# Side-chain swaps in a nanobody against a DUF3791 protein

The surface covered by this nanobody was a mostly helical patch on a DUF3791 domain-containing protein from Bacillota. It offered a short loop with accessible backbone, a helix bearing acidic, aliphatic and aromatic side chains, and another helical stretch near the C-terminus.

Target sequence: MNKEAILIIGCMERYRFYKQLSGHEVAELFAHYKLYEYITYFYETISSMGTHCIIRDLDNYINIHTG

Starting nanobody: QVQLVESGGGLVQPGGSLRLSCAASGFTFPLSSVNWVRQPPGKGLEWVSGILLGPPIRTYADSVEGRFTIIRDNDKKMVYLQMTSLKTEDTAVYYCAKDKGGSFRGRPSPSELDSEGQGTQVTVSS

The two are predicted to dock like this:
């Protein structure tokens, strides 16, 4: 499993737990907002973030770029 | 600004069906959700179901999953709670509620939600 996949899985699990979603629900949300692509593109920045920063960053991305 | 007004309660026999309505307007962010909470007689509030207003991710409390369906009609700015297979335990005042300050949770506690309406009474009795 490559480094981007490991980061994506980590982001999904932290987001899932914080948002109190099921695995299917978080997967649908990530797919709908193209968060896999976003995390991969910004790998270096996102990989340095803690959990709260990741949640805030993903929420901001969704709210700003999907309007 | 967000405005929520609920209606549609009534008296129904066990096994029956009822649809609650929530007029829901003023939402601007896709991570906003509309939720139903209820207060059974002599008990505290409990969360029932929610729907995210961007992608229609629907969530349900274990006690209602399979029996209740939350539905969104964006054109009419309505959220509905379709209740079927009603039980006496479903008797409660039902409230439509929003997440506090943009803090979406898929399965929020009632304390994480704001409701401003009077609620709508659902009574399930033979």
């Amino acid at each position: 499993m490559n480094k981007e996949a490991i980061l994506i899985i980590g982001c999904m699990e932290r987001y899932r737990f914080y948002k109190q979603l099921s695995g299917h629900e978080v997967a649908e949300l990530f797919a709908h907002y193209k968060l896999y692509e976003y995390i991969t593109y910004f790998y270096e920045t996102i990989s340095s973030m803690g959990t709260h920063c990741i949640i805030r960053d993903l929420d901001n991305y969704i709210n700003i770029h999907t309007g | 600004q967000v405005q929520l007004v609920e209606s549609g309660g009534g008296l129904v026999q066990p096994g029956g069906s009822l649809r609650l309505s929530c007029a829901a307007s003023g939402f601007t962010f896709p991570l906003s959700s509309v939720n139903w909470v209820r207060q059974p007689p002599g008990k505290g509030l409990e969360w029932v179901s929610g729907i995210l207003l961007g992608p229609p991710i629907r969530t349900y409390a274990d006690s209602v999953e399979g029996r209740f369906t939350i539905i969104r009609d964006n054109d009419k700015k309505m959220v509905y709670l379709q209740m079927t297979s009603l039980k006496t335990e479903d008797t409660a005042v039902y409230y439509c509620a929003k997440d506090k300050g943009g803090s979406f949770r898929g399965r929020p506690s009632p304390s994480e939600l704001d409701s401003e309406g009077q609620g709508t009474q659902v009574t399930v009795s033979s």

Residues are numbered sequentially along each chain, without an antibody numbering scheme. At the start, the binder's F29, P30 and L31 in CDR1 gathered around target N63. In CDR2, P55 and I57 lay along the target helix from E25 to Y33, while F104 through R107 in CDR3 engaged target Y18 through L21 and reached E25.

All structures and binding effects here were computed, and however plausible, none was measured. Each design was built from, and compared with, the best one so far, called the working design.

## R107H

The R107H variant was predicted to be a far weaker binder than the starting nanobody. R107 had formed a salt bridge with target E25 and a hydrogen bond to the backbone of target Q20. Histidine, shorter and mostly uncharged, probably could do neither, and the variant could not be placed reliably on the target.

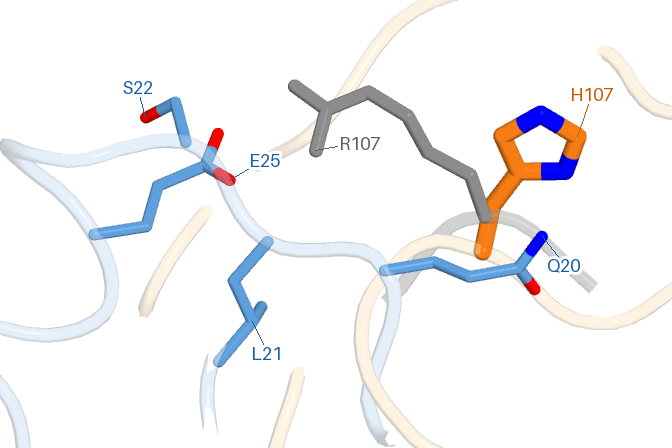
R107H laid onto the earlier pose, with the old side chain in gray, the new one in orange and target Q20, L21, S22 and E25 in blue. Here and below, any dashes link polar atoms that lie close in one sampled model; the text counts only contacts that most of the models share.

## I57D/G106N

I57D/G106N gave a much worse binder in the predictions. I57 had rested against target E25, E28 and L29, where an aspartate would face two like charges. G106 had shared a backbone hydrogen bond with target K19, a close approach that a side chain might obstruct. No dependable binding mode emerged, and either swap could have been responsible.

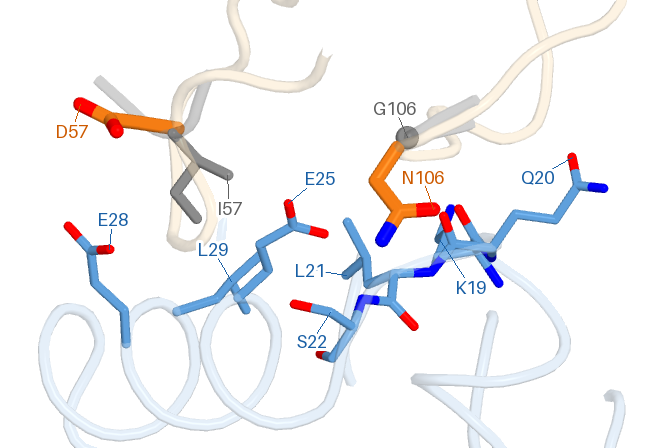
I57D/G106N overlaid on the earlier pose, near target K19, E25, E28 and L29.

## P30I/P108S

With P30I/P108S, modelled binding was far poorer. P30 had nestled against target I62 and N63, whereas P108 only grazed target Q20. Proline restricts the backbone, so replacing both may have loosened two binding loops at once, leaving the nanobody's position uncertain.

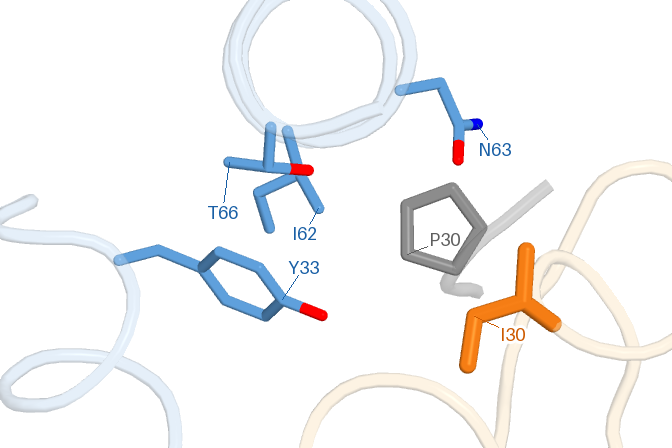
P30I superimposed on the earlier pose, beside target Y33, I62, N63 and T66.

## R107G

The R107G variant was expected to bind much more weakly than the working design. Glycine removed the side chain that had reached target E25 and Q20, and no convincing complex formed. Together with R107H, this suggested that the site needed arginine's length, its charge or both.

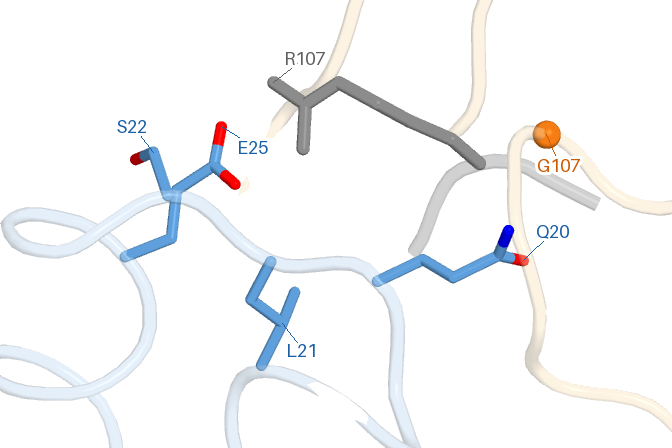
R107G laid onto the earlier pose, with target Q20, L21, S22 and E25.

## P56G/R105K

The P56G/R105K variant was a far stronger predicted binder and became the working design. R105 had leaned on target Y18 and hydrogen-bonded to its backbone; K105 lay against target K19 instead. Binder position 56 made no lasting contact before or after. The contacts did not readily explain the gain: glycine may have relaxed CDR2, or lysine may have suited CDR3 better, but neither was tested alone. Both swaps were carried forward.

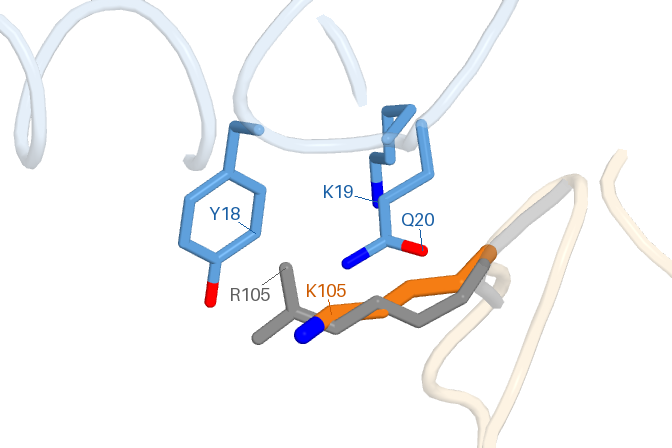
R105K beside target Y18, K19 and Q20.

## F29S

F29S made for a much worse binder, as computed. The ring of F29 had lain against target N63, whereas S29 hydrogen-bonded to target E28, with the nanobody sitting differently. The ring probably helped hold CDR1 in place, and a new polar bond elsewhere did not make up for it.

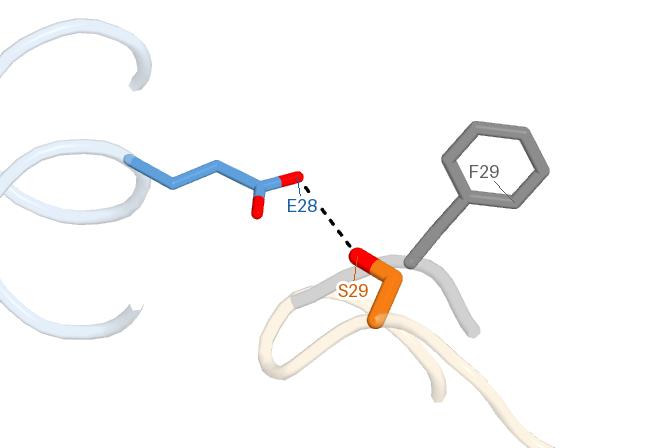
F29S near target E28, with the old binder laid onto the new pose.

## L31P/L52I

Once L31P/L52I was made, predicted binding was poorer. L31 had touched target D59 and I62 and made a backbone hydrogen bond to N63; proline, which lacks a backbone NH, kept no regular contact. L52 had met target L29, but I52 merely brushed L21. Binder F104 picked up target L29, yet F29 and P30 lost target N63, and P30 also lost T66. This suggested that CDR1 had lifted away, though the two swaps could not be separated.

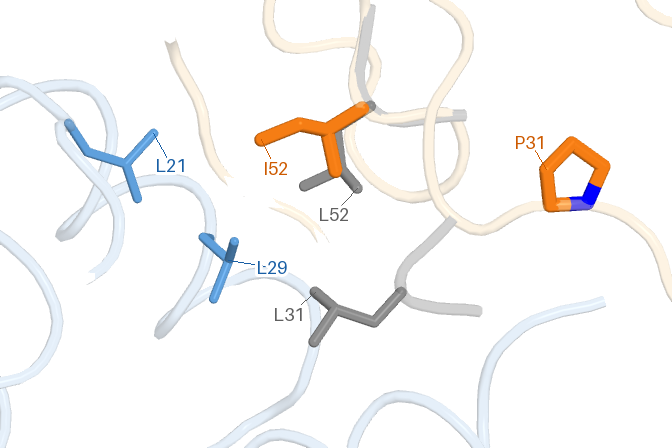
L31P/L52I with target L21 and L29, the old binder overlaid on the new pose.

## P55I

P55I was expected to hold the target more weakly than the working design did. Isoleucine covered target H32 and Y33, as proline had, but binder I57 lost touch with target E28. Proline's ring may therefore have both fitted the aromatic pair and shaped the turn that positioned I57.

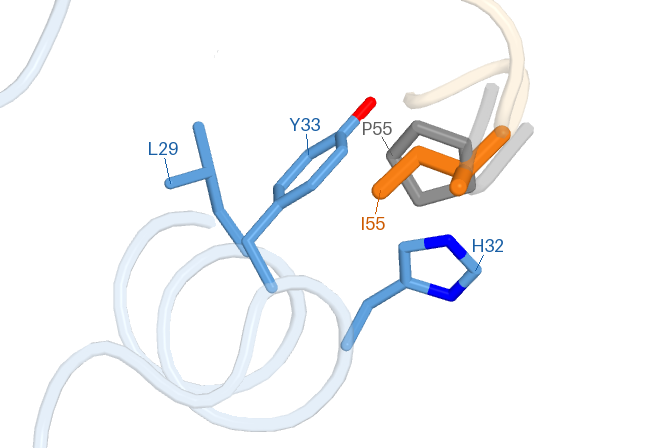
P55I against target L29, H32 and Y33.

## P30Y/P55L

The P30Y/P55L variant was modelled as a far weaker binder, with no trustworthy placement. In the working design, P30 sat against target N63 and T66, its backbone hydrogen-bonded to target Y33, while P55 met target H32 and Y33. Larger, more flexible residues may have crowded this shared area or unsettled the loops.

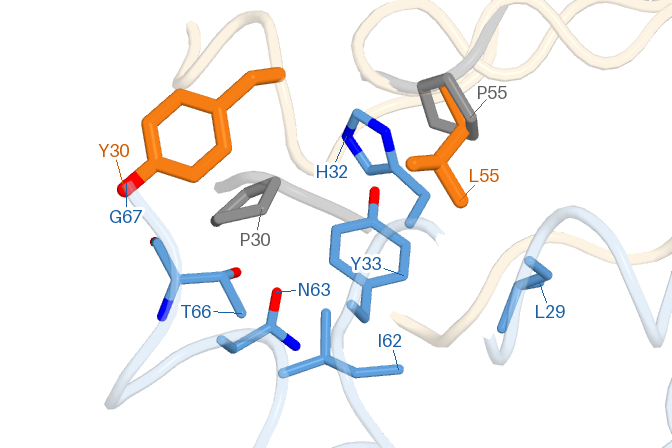
P30Y/P55L laid onto the earlier pose, around target H32, Y33, N63 and T66.

## F29S/S111G

For F29S/S111G, the prediction was a much worse binder. Binder position 29 again traded packing against target N63 for a hydrogen bond to target E28 in an altered orientation. Position 111 had no persistent contact in either form. Since F29S alone had done similar harm, it was probably the main cause.

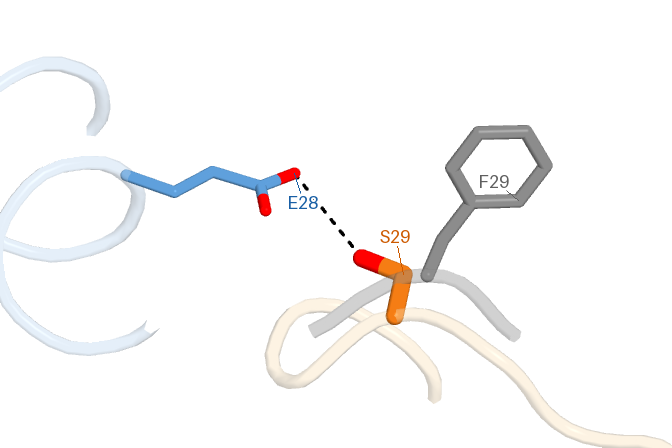
F29S and target E28, with the old binder superimposed on the new pose.

## P55D/I57W

With P55D/I57W in place, binding was predicted to be far poorer, and the complex was ill defined. Aspartate put a charge where P55 had met the rings of target H32 and Y33. Tryptophan added considerable bulk where I57 had fitted among target E25, E28 and L29. Either mismatch might have sufficed.

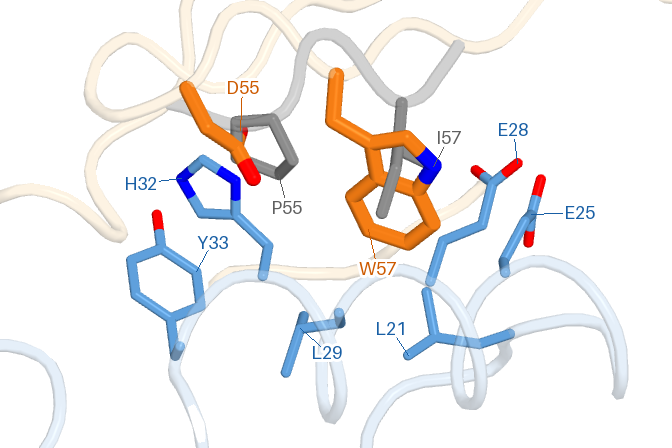
P55D/I57W with target E25, E28, L29, H32 and Y33.

## F104D/G106S

Compared with the working design, F104D/G106S was expected to bind much more weakly. F104 and G106 had both hydrogen-bonded through their backbones to target K19, and F104 had also packed against target K19 and L21. The variant found no clear seat. Aspartate would suit that nonpolar contact poorly, and serine may have disturbed the backbone pairing.

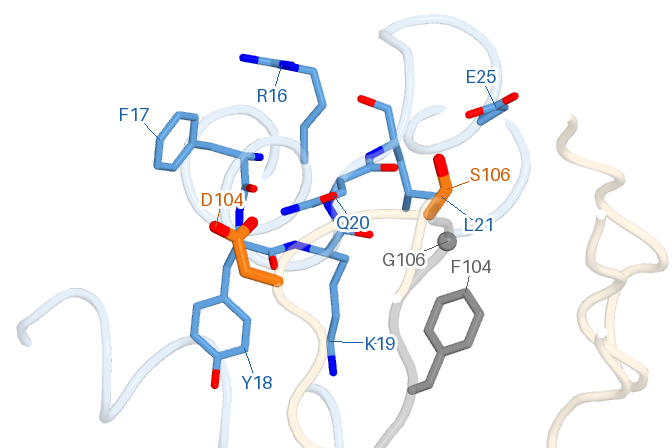
F104D/G106S overlaid on the earlier pose, alongside target Y18, K19, Q20 and L21.

## F29S/K105G

The F29S/K105G variant was computed to be a far weaker binder. It gave up the side chains that had met target N63 and K19, and its position could not be settled. F29S had already been damaging alone, so the cost of K105G remained unclear.

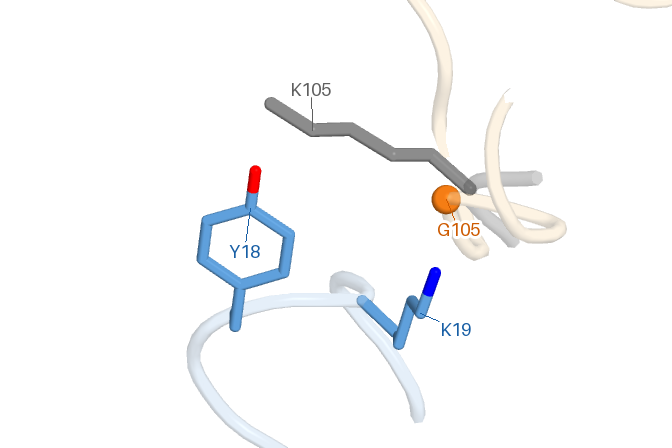
K105G laid onto the earlier pose, next to target Y18 and K19.

## G106D

G106D yielded a much worse predicted binder, without a reliable docking geometry. This swap isolated the glycine whose backbone had paired with that of target K19. Repulsion from target E25 was possible, but limited room or a need for glycine's backbone freedom would also fit the designs carrying neutral asparagine and serine here.

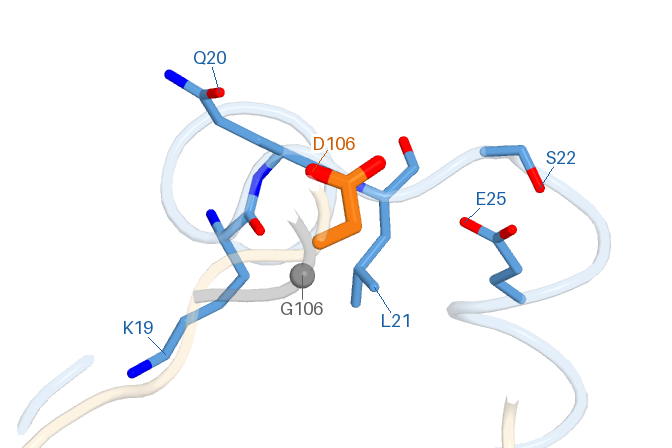
G106D superimposed on the earlier pose, near target K19, Q20, L21 and E25.

## G54Y/R58G

When G54Y/R58G was made, computed binding was poorer. G54 had only skimmed target H32 and Y33, whereas Y54 packed against both and hydrogen-bonded to each, reaching Y33 through its own backbone. However, binder P55 lost target Y33. Position 58 stayed marginal to target E25, although losing arginine removed a positive charge near that acidic helix. Either effect may have outweighed the added contacts.

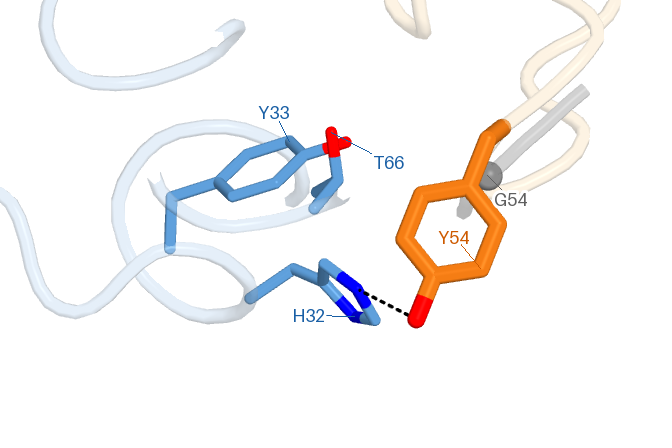
G54Y beside target H32, Y33 and T66.

## F104D/R107A

The expectation for F104D/R107A was a far weaker hold on the target. The swaps removed the ring that had covered target K19 and L21 and the arginine that had linked target Q20 and E25. No credible arrangement remained, consistent with the other swaps at binder position 107; the share due to F104D was unknown.

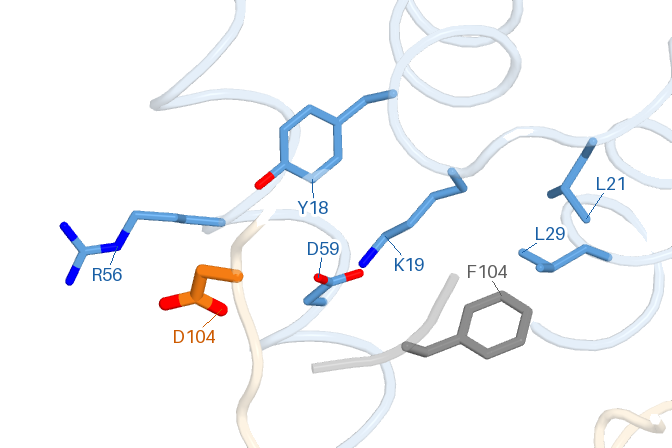
F104D laid onto the earlier pose, among target Y18, K19, L21 and L29.

## G101E

The G101E variant was predicted to be a stronger binder than the working design, and the swap was kept. Neither glycine nor glutamate at this CDR3 position held a steady contact, so the contacts did not explain the gain. Reduced loop flexibility or longer-range electrostatics might have contributed.

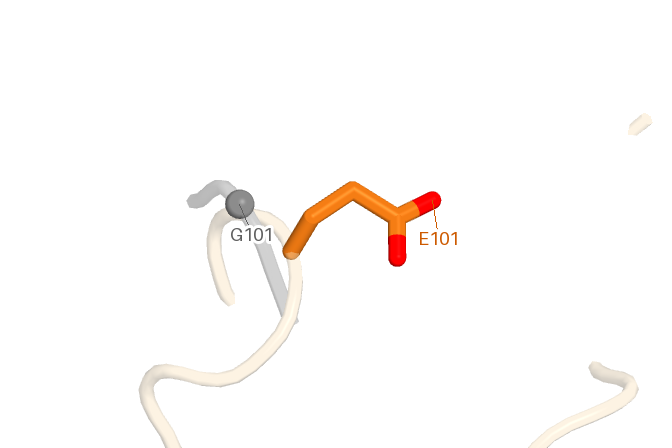
G101E, with no target residue close enough to be drawn.

## The P56G/G101E/R105K design

The best design overall carried P56G/G101E/R105K. It was predicted to bind far better than the starting nanobody, and its interface was modelled with confidence.

Final sequence: QVQLVESGGGLVQPGGSLRLSCAASGFTFPLSSVNWVRQPPGKGLEWVSGILLGPGIRTYADSVEGRFTIIRDNDKKMVYLQMTSLKTEDTAVYYCAKDKEGSFKGRPSPSELDSEGQGTQVTVSS

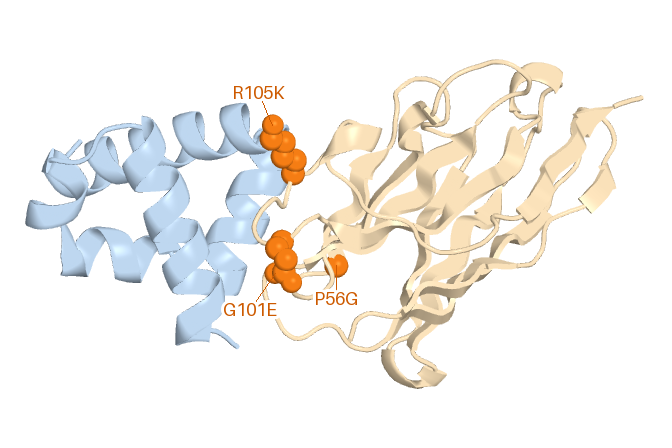
The whole complex, with the target in pale blue, the binder in pale orange and P56G/G101E/R105K as orange spheres.

## What this target wanted from a binder

The predictions favored a grip shared among all three loops. In CDR1, that meant an aromatic F29 against target N63, with a compact P30 and an aliphatic L31 along the C-terminal helix. In CDR2, it meant P55 against target H32 and Y33, and medium-sized nonpolar L52 and I57 around target L29. In CDR3, it meant F104 and a glycine at 106 making backbone hydrogen bonds to target K19, and a long, positive R107 reaching target Q20 and E25. Single swaps supported binder F29, P55, G106 and R107; the case for the others rested on contacts and paired swaps.

The predicted gains came from beside these anchors, through G56 with K105, and through E101. The predictions disfavored shrinking F29, replacing R107, giving G106 a side chain, exchanging the contact prolines, and placing aspartate at the packing positions. Extra hydrogen bonds brought no predicted benefit in designs that lost existing packing.